Student: A helix of the target presents a glutamate just beyond a pair of leucines, putting a charge beside greasy surface. The protein is a TetR family transcriptional regulator C-terminal domain-containing protein from Pseudomonas, and the binder is a nanobody.

Target: MAVVAQRYTHRFREELLSIEGQHAKAPDRLTAYAALFERTFAKDRRLCVCGMLGAESDSLPDAVVSEVERFFKVNLDWLTLVVADGQRAALITSNSTPEALAEAFLCALEGSMMVGRGMRSSRGPAEVGNTFLSTVLT

Starting nanobody: QVQLVESGGGLVQPGGSLRLSCVDSRSTLSKSMNNWYRQAPGKERELVAALFLDGFTLYADSVKGRFTISRDNAKNTVYLQMRDLKPEDTAVYYCNLRLKDGRLADPWGQGTQVTVSS

Co-folded model of the target and the binder:
Amino acid sequence: MAVVAQRYTHRFREELLSIEGQHAKAPDRLTAYAALFERTFAKDRRLCVCGMLGAESDSLPDAVVSEVERFFKVNLDWLTLVVADGQRAALITSNSTPEALAEAFLCALEGSMMVGRGMRSSRGPAEVGNTFLSTVLT
Amino acid sequence: QVQLVESGGGLVQPGGSLRLSCVDSRSTLSKSMNNWYRQAPGKERELVAALFLDGFTLYADSVKGRFTISRDNAKNTVYLQMRDLKPEDTAVYYCNLRLKDGRLADPWGQGTQVTVSS
């Protein structure tokens, strides 16, 4: 379990840098992140492994909990930077702190998979994430 | 206002070394993500090296083992140490600094030219 979380963290570090190389503007980077989230986790299971492990953290070894925390921190740190860039450029109109908005966005992506699975919906992180973004993008 | 200044470029022979510097006189680098990009003539800008907020480093495959990104928080400086330089490393090198607070402008500057030629 800790090794699985480590592999997702490493994969995401590379994918986040790839998104930066491919897209200059914050809205495009956030849209690409939602798509990354979907193609990574929205396979037959349609669940984020780190989200599932996080939900059970009280019953897991410390090593697993630490790796899940690292996965989320790496992603939230990057998303915070992207949101901050977007607010600076007036491409994002929210008055929330970049940290709060980034966390809300990630929660929407995580929640989209849980709710979608419960509803047997075909909507996933990409579509739900873009809906979220439409409420804050200029 | 954030002002980034890249320096340390120049003309060097294949196999040589250079150390690029990126200085920010206004911000605290320990709370920033620092990247180096390069752009060769007629090519798109590509990522060379990244230093994540938690200190983790990643490198493009083309420079792995030859380039090292680091920072000196006391000097507010990010470095790119380049060793075993090759002609294909010829490019303008840009540093990129991003802060969590979102109020610092970080436009691409002029960069610093590295030319690897005999």

How do they meet?

Tutor: The structures and binding effects here are all computed, so treat them as plausible guesses that have not been measured. Numbering runs sequentially along each chain, with no antibody scheme. Your glutamate is Glu20, which hydrogen-bonds to the nanobody's Asn35 and Tyr37. The nanobody's CDR2 loop lies over the target's Arg13 and Leu17, while CDR3 reaches across to a helix bearing Asp77, Leu81 and Asp85.

Student: What happens with serine in place of Ala105, in CDR3?

Tutor: The candidate ranks about level with the start, which remains the running best. Alanine only grazes the target's Arg88, and serine grazes that residue and Asp85. A small side chain at the rim probably has little to gain or lose.

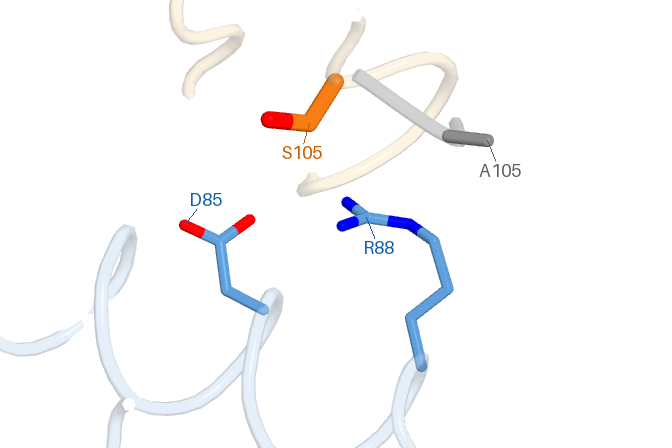
Serine in place of Ala105 near the target's Asp85 and Arg88, with the old side chain gray, the new one orange and target residues blue. The close-ups each come from a single predicted structure, whose polar contacts are dashed; the text counts only contacts that most of the models share.

Student: How about leucine in place of Phe52 in CDR2, with leucine in place of Arg98 and isoleucine in place of Asp106 in CDR3?

Tutor: That ranks lower, and no reliable binding arrangement emerges. Phe52 rests against the target's Arg13 and Leu17, while Asp106 has no lasting contact. Arg98 forms salt bridges with the target's Glu20 and Asp85 and leans on Leu81, despite the positive Arg29 nearby. Leucine cannot pair with those acids, though any of the swaps could contribute.

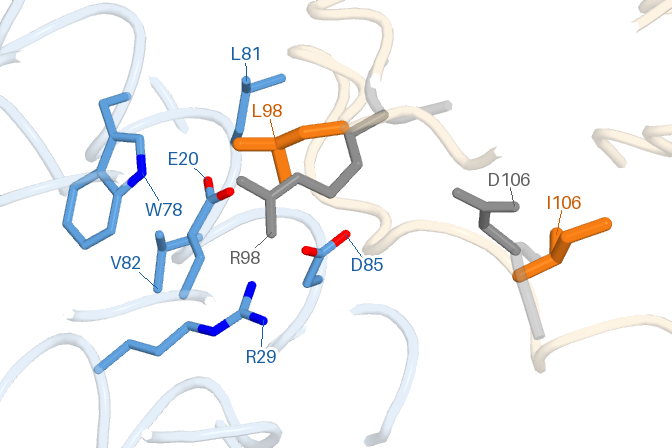
Leucine in place of Arg98 and isoleucine in place of Asp106, overlaid on the earlier pose with the target's Glu20, Leu81 and Asp85.

Student: And methionine in place of Ala50, leucine in place of Arg98 and phenylalanine in place of Lys100?

Tutor: These are computed to be unfavorable, leaving the nanobody's position uncertain. Ala50 in CDR2 sits against the target's Leu17, where methionine might crowd. Lys100 in CDR3 pairs with the target's Asp77 and lies along Thr80 and Leu81. Losing both lysine and arginine plausibly leaves the target's acids without partners.

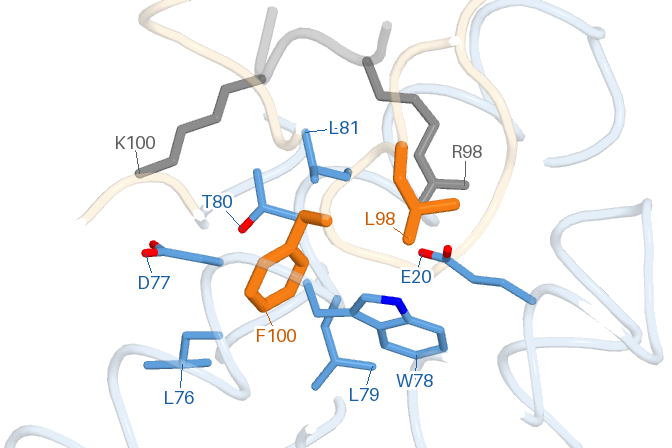
Phenylalanine in place of Lys100 and leucine in place of Arg98, overlaid on the earlier pose with the target's Glu20, Asp77 and Leu81.

Student: What does arginine in place of Asp54 do, in CDR2?

Tutor: It ranks lower, with no dependable placement. Asp54 makes a salt bridge to the target's Arg13, so the swap probably turns an attraction into a repulsion.

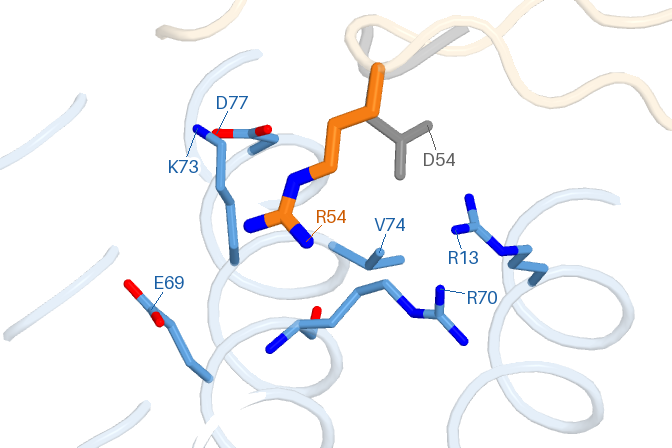
Arginine in place of Asp54, overlaid on the earlier pose with the target's Arg13, Arg70 and Lys73.

Student: What about asparagine in place of Asp54, with tyrosine in place of Arg103 in CDR3?

Tutor: The pair is computed to be unfavorable, and the complex is poorly defined. Asparagine keeps aspartate's shape but drops the charge facing the target's Arg13, whereas Arg103 only skims the target's Arg88. The missing salt bridge is the likelier cause, but tyrosine cannot be cleared.

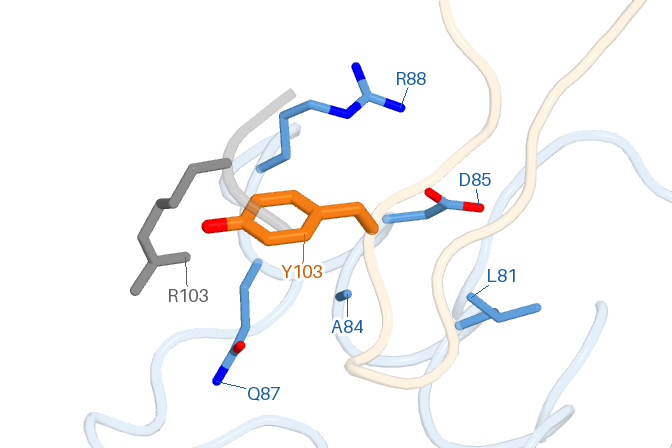
Tyrosine in place of Arg103, overlaid on the earlier pose with the target's Ala84, Gln87 and Arg88.

Student: Suppose we take tyrosine in place of Leu53, tryptophan in place of Arg98 and tyrosine in place of Ala105?

Tutor: The candidate ranks lower and finds no convincing fit. Large rings replace a CDR2 leucine lying against the target's Asp77, the arginine that spans the target's Glu20 and Asp85, and the small rim alanine. Either crowding or lost charge could be responsible.

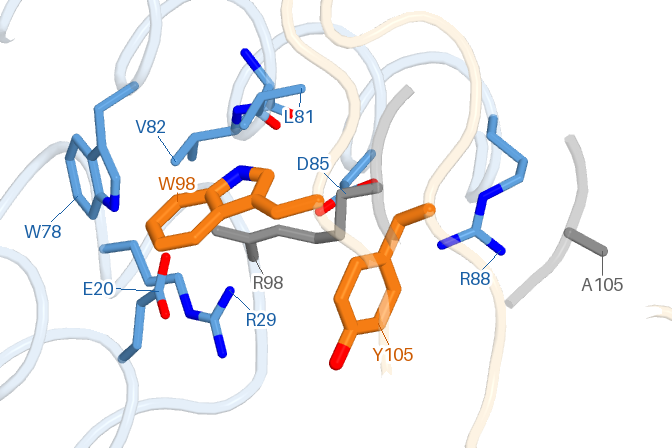
Tryptophan in place of Arg98 and tyrosine in place of Ala105, overlaid on the earlier pose with the target's Glu20, Asp85 and Arg88.

Student: And tryptophan in place of Arg98 alone?

Tutor: It also ranks lower, so this swap is enough to unsettle the modelled complex. Tryptophan might cover the target's Leu81, but its bulky ring, with a lone hydrogen-bond donor, seems ill suited to serving both Glu20 and Asp85.

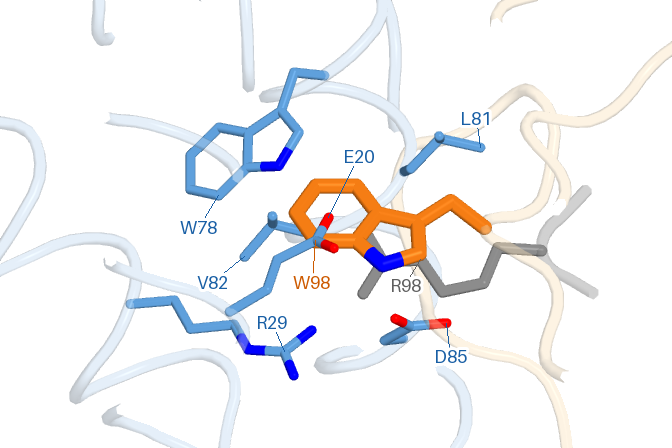
Tryptophan in place of Arg98, overlaid on the earlier pose with the target's Glu20, Leu81 and Asp85.

Student: How do isoleucine in place of Phe56, alanine in place of Leu58 and tyrosine in place of Leu104 fare?

Tutor: Together they rank higher and become the running best. In CDR2, isoleucine keeps phenylalanine's contact with the target's Arg13, while alanine holds on to Leu17 but gives up Arg13 and Glu14. In CDR3, Leu104 brushed the target's Arg88, and tyrosine makes no stable contact.

The neighbors shift too. The nanobody's Phe52 trades the target's Leu17 for Leu16, and Ala50 leaves Leu17. Its Leu47 reaches the target's Glu20, and its Leu53 reaches Leu81. Smaller CDR2 side chains may let the loop settle differently, but no single swap can take the credit.

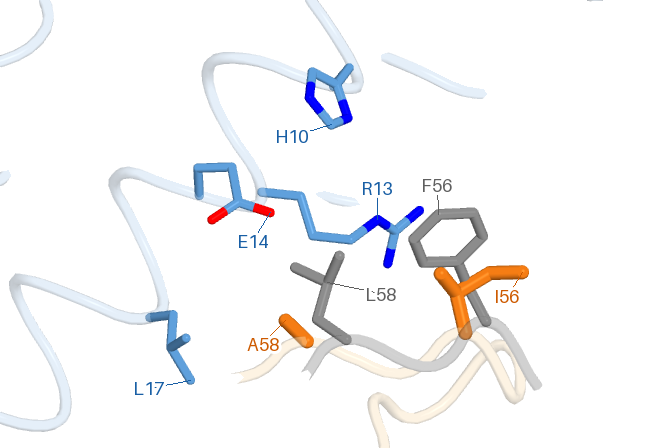
Alanine in place of Leu58 and isoleucine in place of Phe56, with the target's Arg13, Glu14 and Leu17.

Student: What of isoleucine in place of Asn35, isoleucine in place of Arg98 and arginine in place of Gly102?

Tutor: That ranks far lower, with no trustworthy arrangement. Asn35 in CDR1 and Arg98 both bond to the target's Glu20, which isoleucine cannot do. Gly102 in CDR3 lightly touches the target's Ala84 and Arg88, where another arginine might be repelled. The effects cannot be separated.

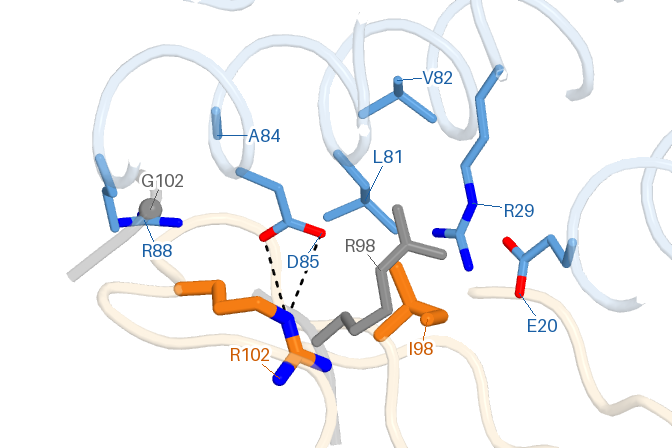
Isoleucine in place of Arg98 and arginine in place of Gly102, with the target's Glu20, Asp85 and Arg88.

Student: And aspartate in place of Phe52, with arginine in place of Lys100?

Tutor: The combination is computed to be strongly unfavorable, and the docking is unresolved. Arginine preserves the charge that pairs with the target's Asp77, although its head is wider. Aspartate removes a ring resting on the target's Arg13 and Leu16. I suspect the lost packing, but neither swap is isolated.

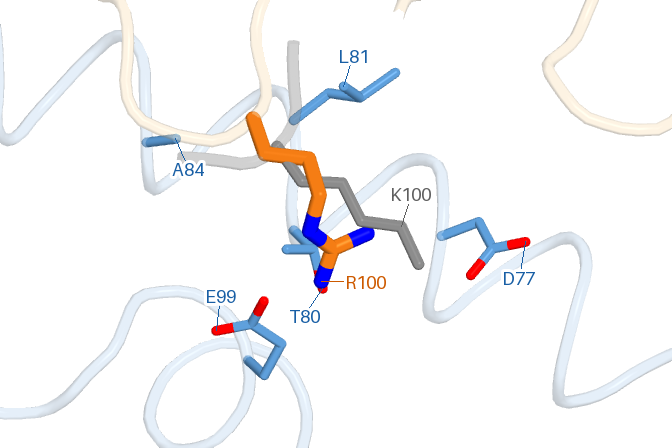
Arginine in place of Lys100, overlaid on the earlier pose with the target's Asp77, Thr80 and Leu81.

Student: What happens with glycine in place of Arg98?

Tutor: The candidate ranks far lower and has no settled position. Glycine offers no side chain to the target's Glu20, Asp85 or Leu81, and may loosen the loop. Since it adds no bulk, crowding cannot be the only hazard here.

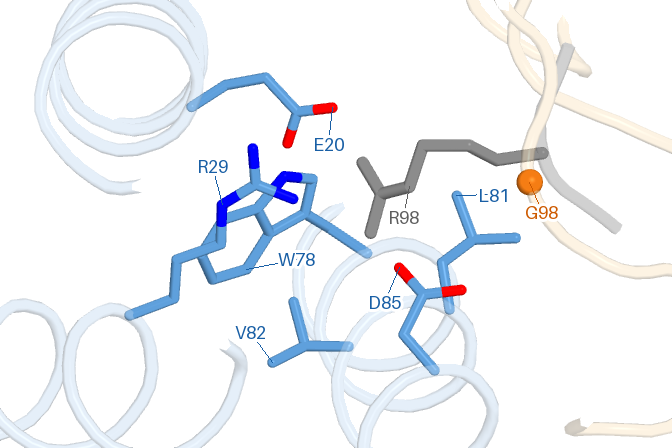
Glycine in place of Arg98, overlaid on the earlier pose with the target's Glu20, Leu81 and Asp85.

Student: How about phenylalanine in place of Tyr59 and isoleucine in place of Arg98?

Tutor: Far lower is where that ranks, again without a reliable complex. Tyr59 in CDR2 only grazes the target's Glu14 and Leu17, and loses just a hydroxyl. Putting a nonpolar group between the target's Glu20 and Asp85 is the more probable cost.

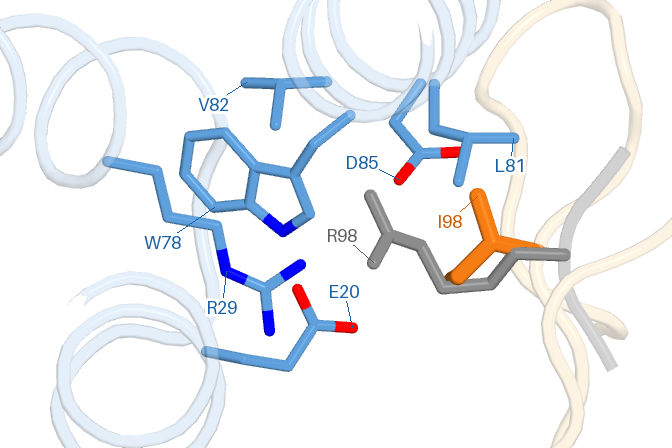
Isoleucine in place of Arg98, overlaid on the earlier pose with the target's Glu20, Leu81 and Asp85.

Student: And phenylalanine in place of Leu99, in CDR3?

Tutor: It ranks far higher and is carried into the running best. Leucine skims the target's Leu81 and Ala84. Phenylalanine does likewise and also brushes Arg88, while the nanobody's Arg98 loses its salt bridge to Asp85. These contacts do not explain so large a gain. The ring might steady the loop, but that is conjecture.

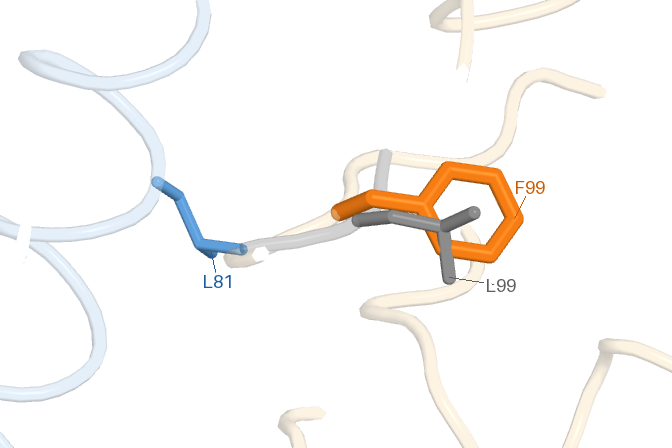
Phenylalanine in place of Leu99 beside the target's Leu81.

Student: What about proline in place of Thr57 and proline in place of Gly102?

Tutor: They are computed to be favorable, and both join the running best. Position 57 in CDR2 grazes the target's Arg13 before and after. Pro102 keeps the backbone hydrogen bond that glycine now makes to the target's Arg88, and its ring nestles against the target's Ala84 and Pro98. The nanobody's Arg98 also regains Asp85. Proline restricts the backbone, so either swap may help hold a loop in shape.

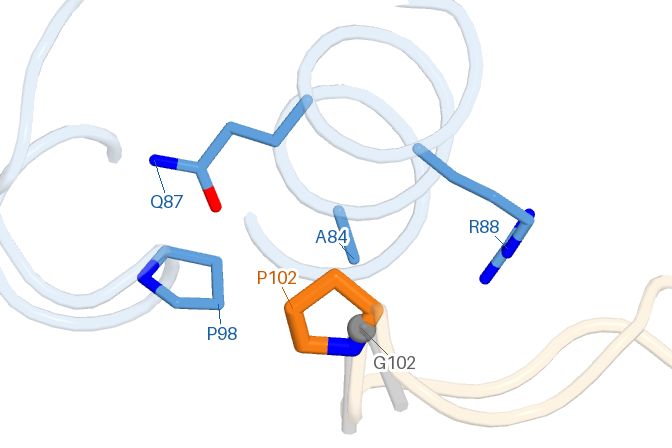
Proline in place of Gly102, with the target's Ala84, Arg88 and Pro98.

Student: Suppose we use leucine in place of Ile56, leucine in place of Tyr59 and glutamate in place of Arg98?

Tutor: That ranks far lower, with no clear way of docking. Ile56 lies against the target's Arg13, and Tyr59 just reaches Leu17, so the leucines may alter packing. Glutamate is the chief suspect, since it would face the target's Glu20 and Asp85 with the same charge.

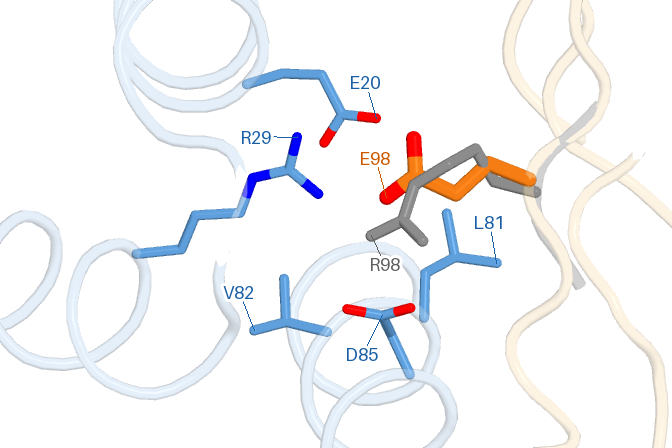
Glutamate in place of Arg98, overlaid on the earlier pose with the target's Glu20, Arg29 and Asp85.

Student: And methionine in place of Phe99?

Tutor: The ranking hardly moves, so phenylalanine stays. Its light touches on the target's Leu81, Ala84 and Arg88 give way to a backbone hydrogen bond with Arg88. An aromatic ring is apparently unnecessary, and the contacts leave it unclear why both residues outdo leucine.

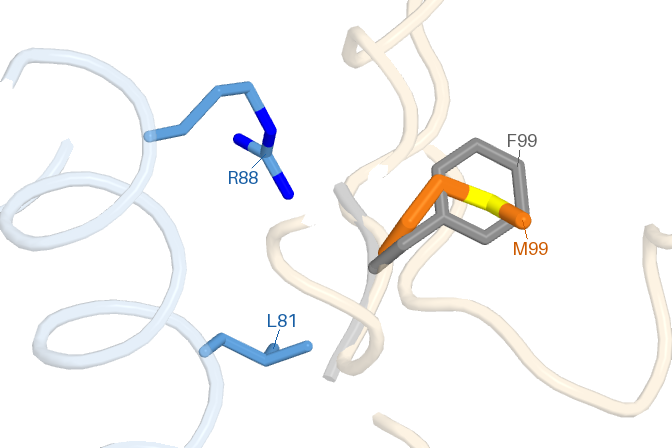
Methionine in place of Phe99, with the target's Leu81 and Arg88.

Student: What does arginine in place of Leu53 do?

Tutor: It is computed to be strongly unfavorable. Arginine stays against the target's Asp77 and adds a salt bridge to it, but loses leucine's contact with Leu81. The nanobody's Asn35 also loses its hydrogen bond to the target's Glu20. Its Phe99 gains a backbone bond to the target's Arg88, and its Lys100 escapes the like-charged Lys73, yet the losses appear to outweigh all this. A new salt bridge need not pay for the fit it disturbs.

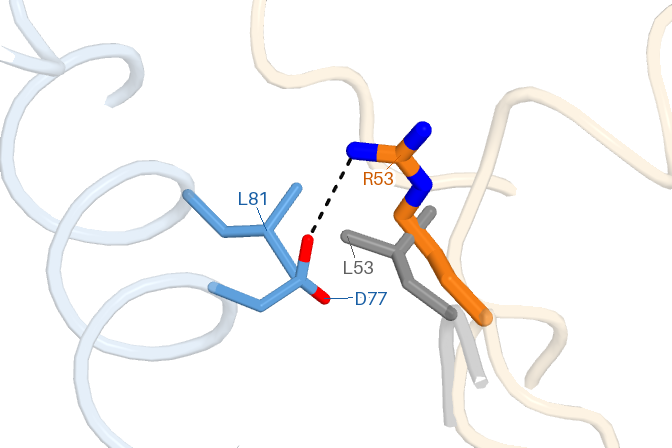
Arginine in place of Leu53, with the target's Asp77 and Leu81.

Student: And histidine in place of Arg98?

Tutor: It ranks about the same, and the running best keeps arginine. Histidine replaces the salt bridges with hydrogen bonds to the target's Glu20 and Asp85. It also bonds to the backbone of Leu81 and rests against Leu81 and Asp85, while the nanobody's Lys100 loses some packing against Asp77. This suggests that polar bonding to both acids matters more than a full positive charge.

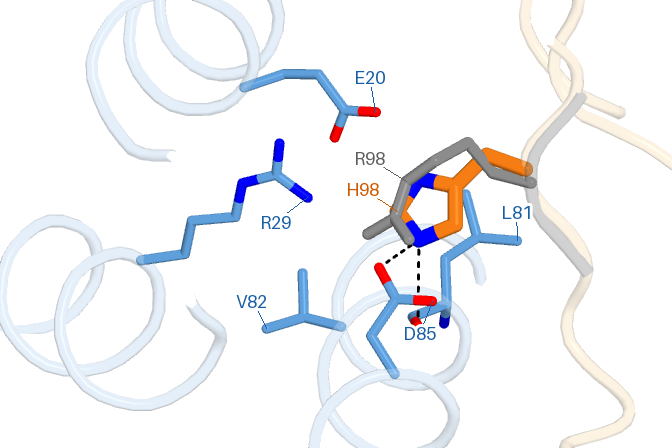
Histidine in place of Arg98, with the target's Glu20, Leu81 and Asp85.

Student: Which design comes out best overall?

Tutor: The one carrying Ile56, Pro57, Ala58, Phe99, Pro102 and Tyr104. It ranks far higher than the start, and its interface is predicted with confidence.

Final nanobody: QVQLVESGGGLVQPGGSLRLSCVDSRSTLSKSMNNWYRQAPGKERELVAALFLDGIPAYADSVKGRFTISRDNAKNTVYLQMRDLKPEDTAVYYCNLRFKDPRYADPWGQGTQVTVSS

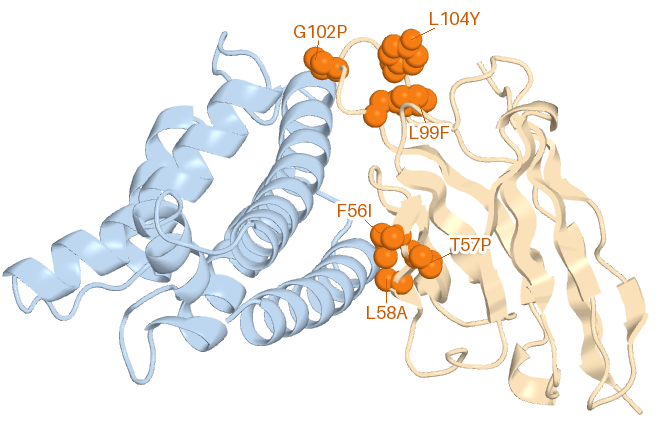
The whole final complex, with the target pale blue, the nanobody pale orange and the side chains that differ from the start as orange spheres.

Student: So what does this target want from a binder?

Tutor: The predictions favor polar partners for its acids, surrounded by nonpolar packing. Nanobody position 98 suits arginine or histidine, reaching the target's Glu20 and Asp85. Asn35 supports Glu20, Lys100 pairs with the target's Asp77, and Asp54 supplies a negative charge for the target's Arg13.

Around these, the favored design puts Leu53 against the target's Leu81, Phe52 against Arg13 and Leu16, and Leu47 against Leu17. Phenylalanine or methionine suits nanobody position 99. The smaller Ile56 and Ala58 with Tyr104 are favored as a set, as are the prolines at 57 and 102.

The predictions argue against glycine or tryptophan at 98, and probably aliphatic or acidic residues there too, though those appear only alongside other swaps. They also disfavor arginine at 54, facing the target's Arg13, and at 53, where it costs the packing against the target's Leu81.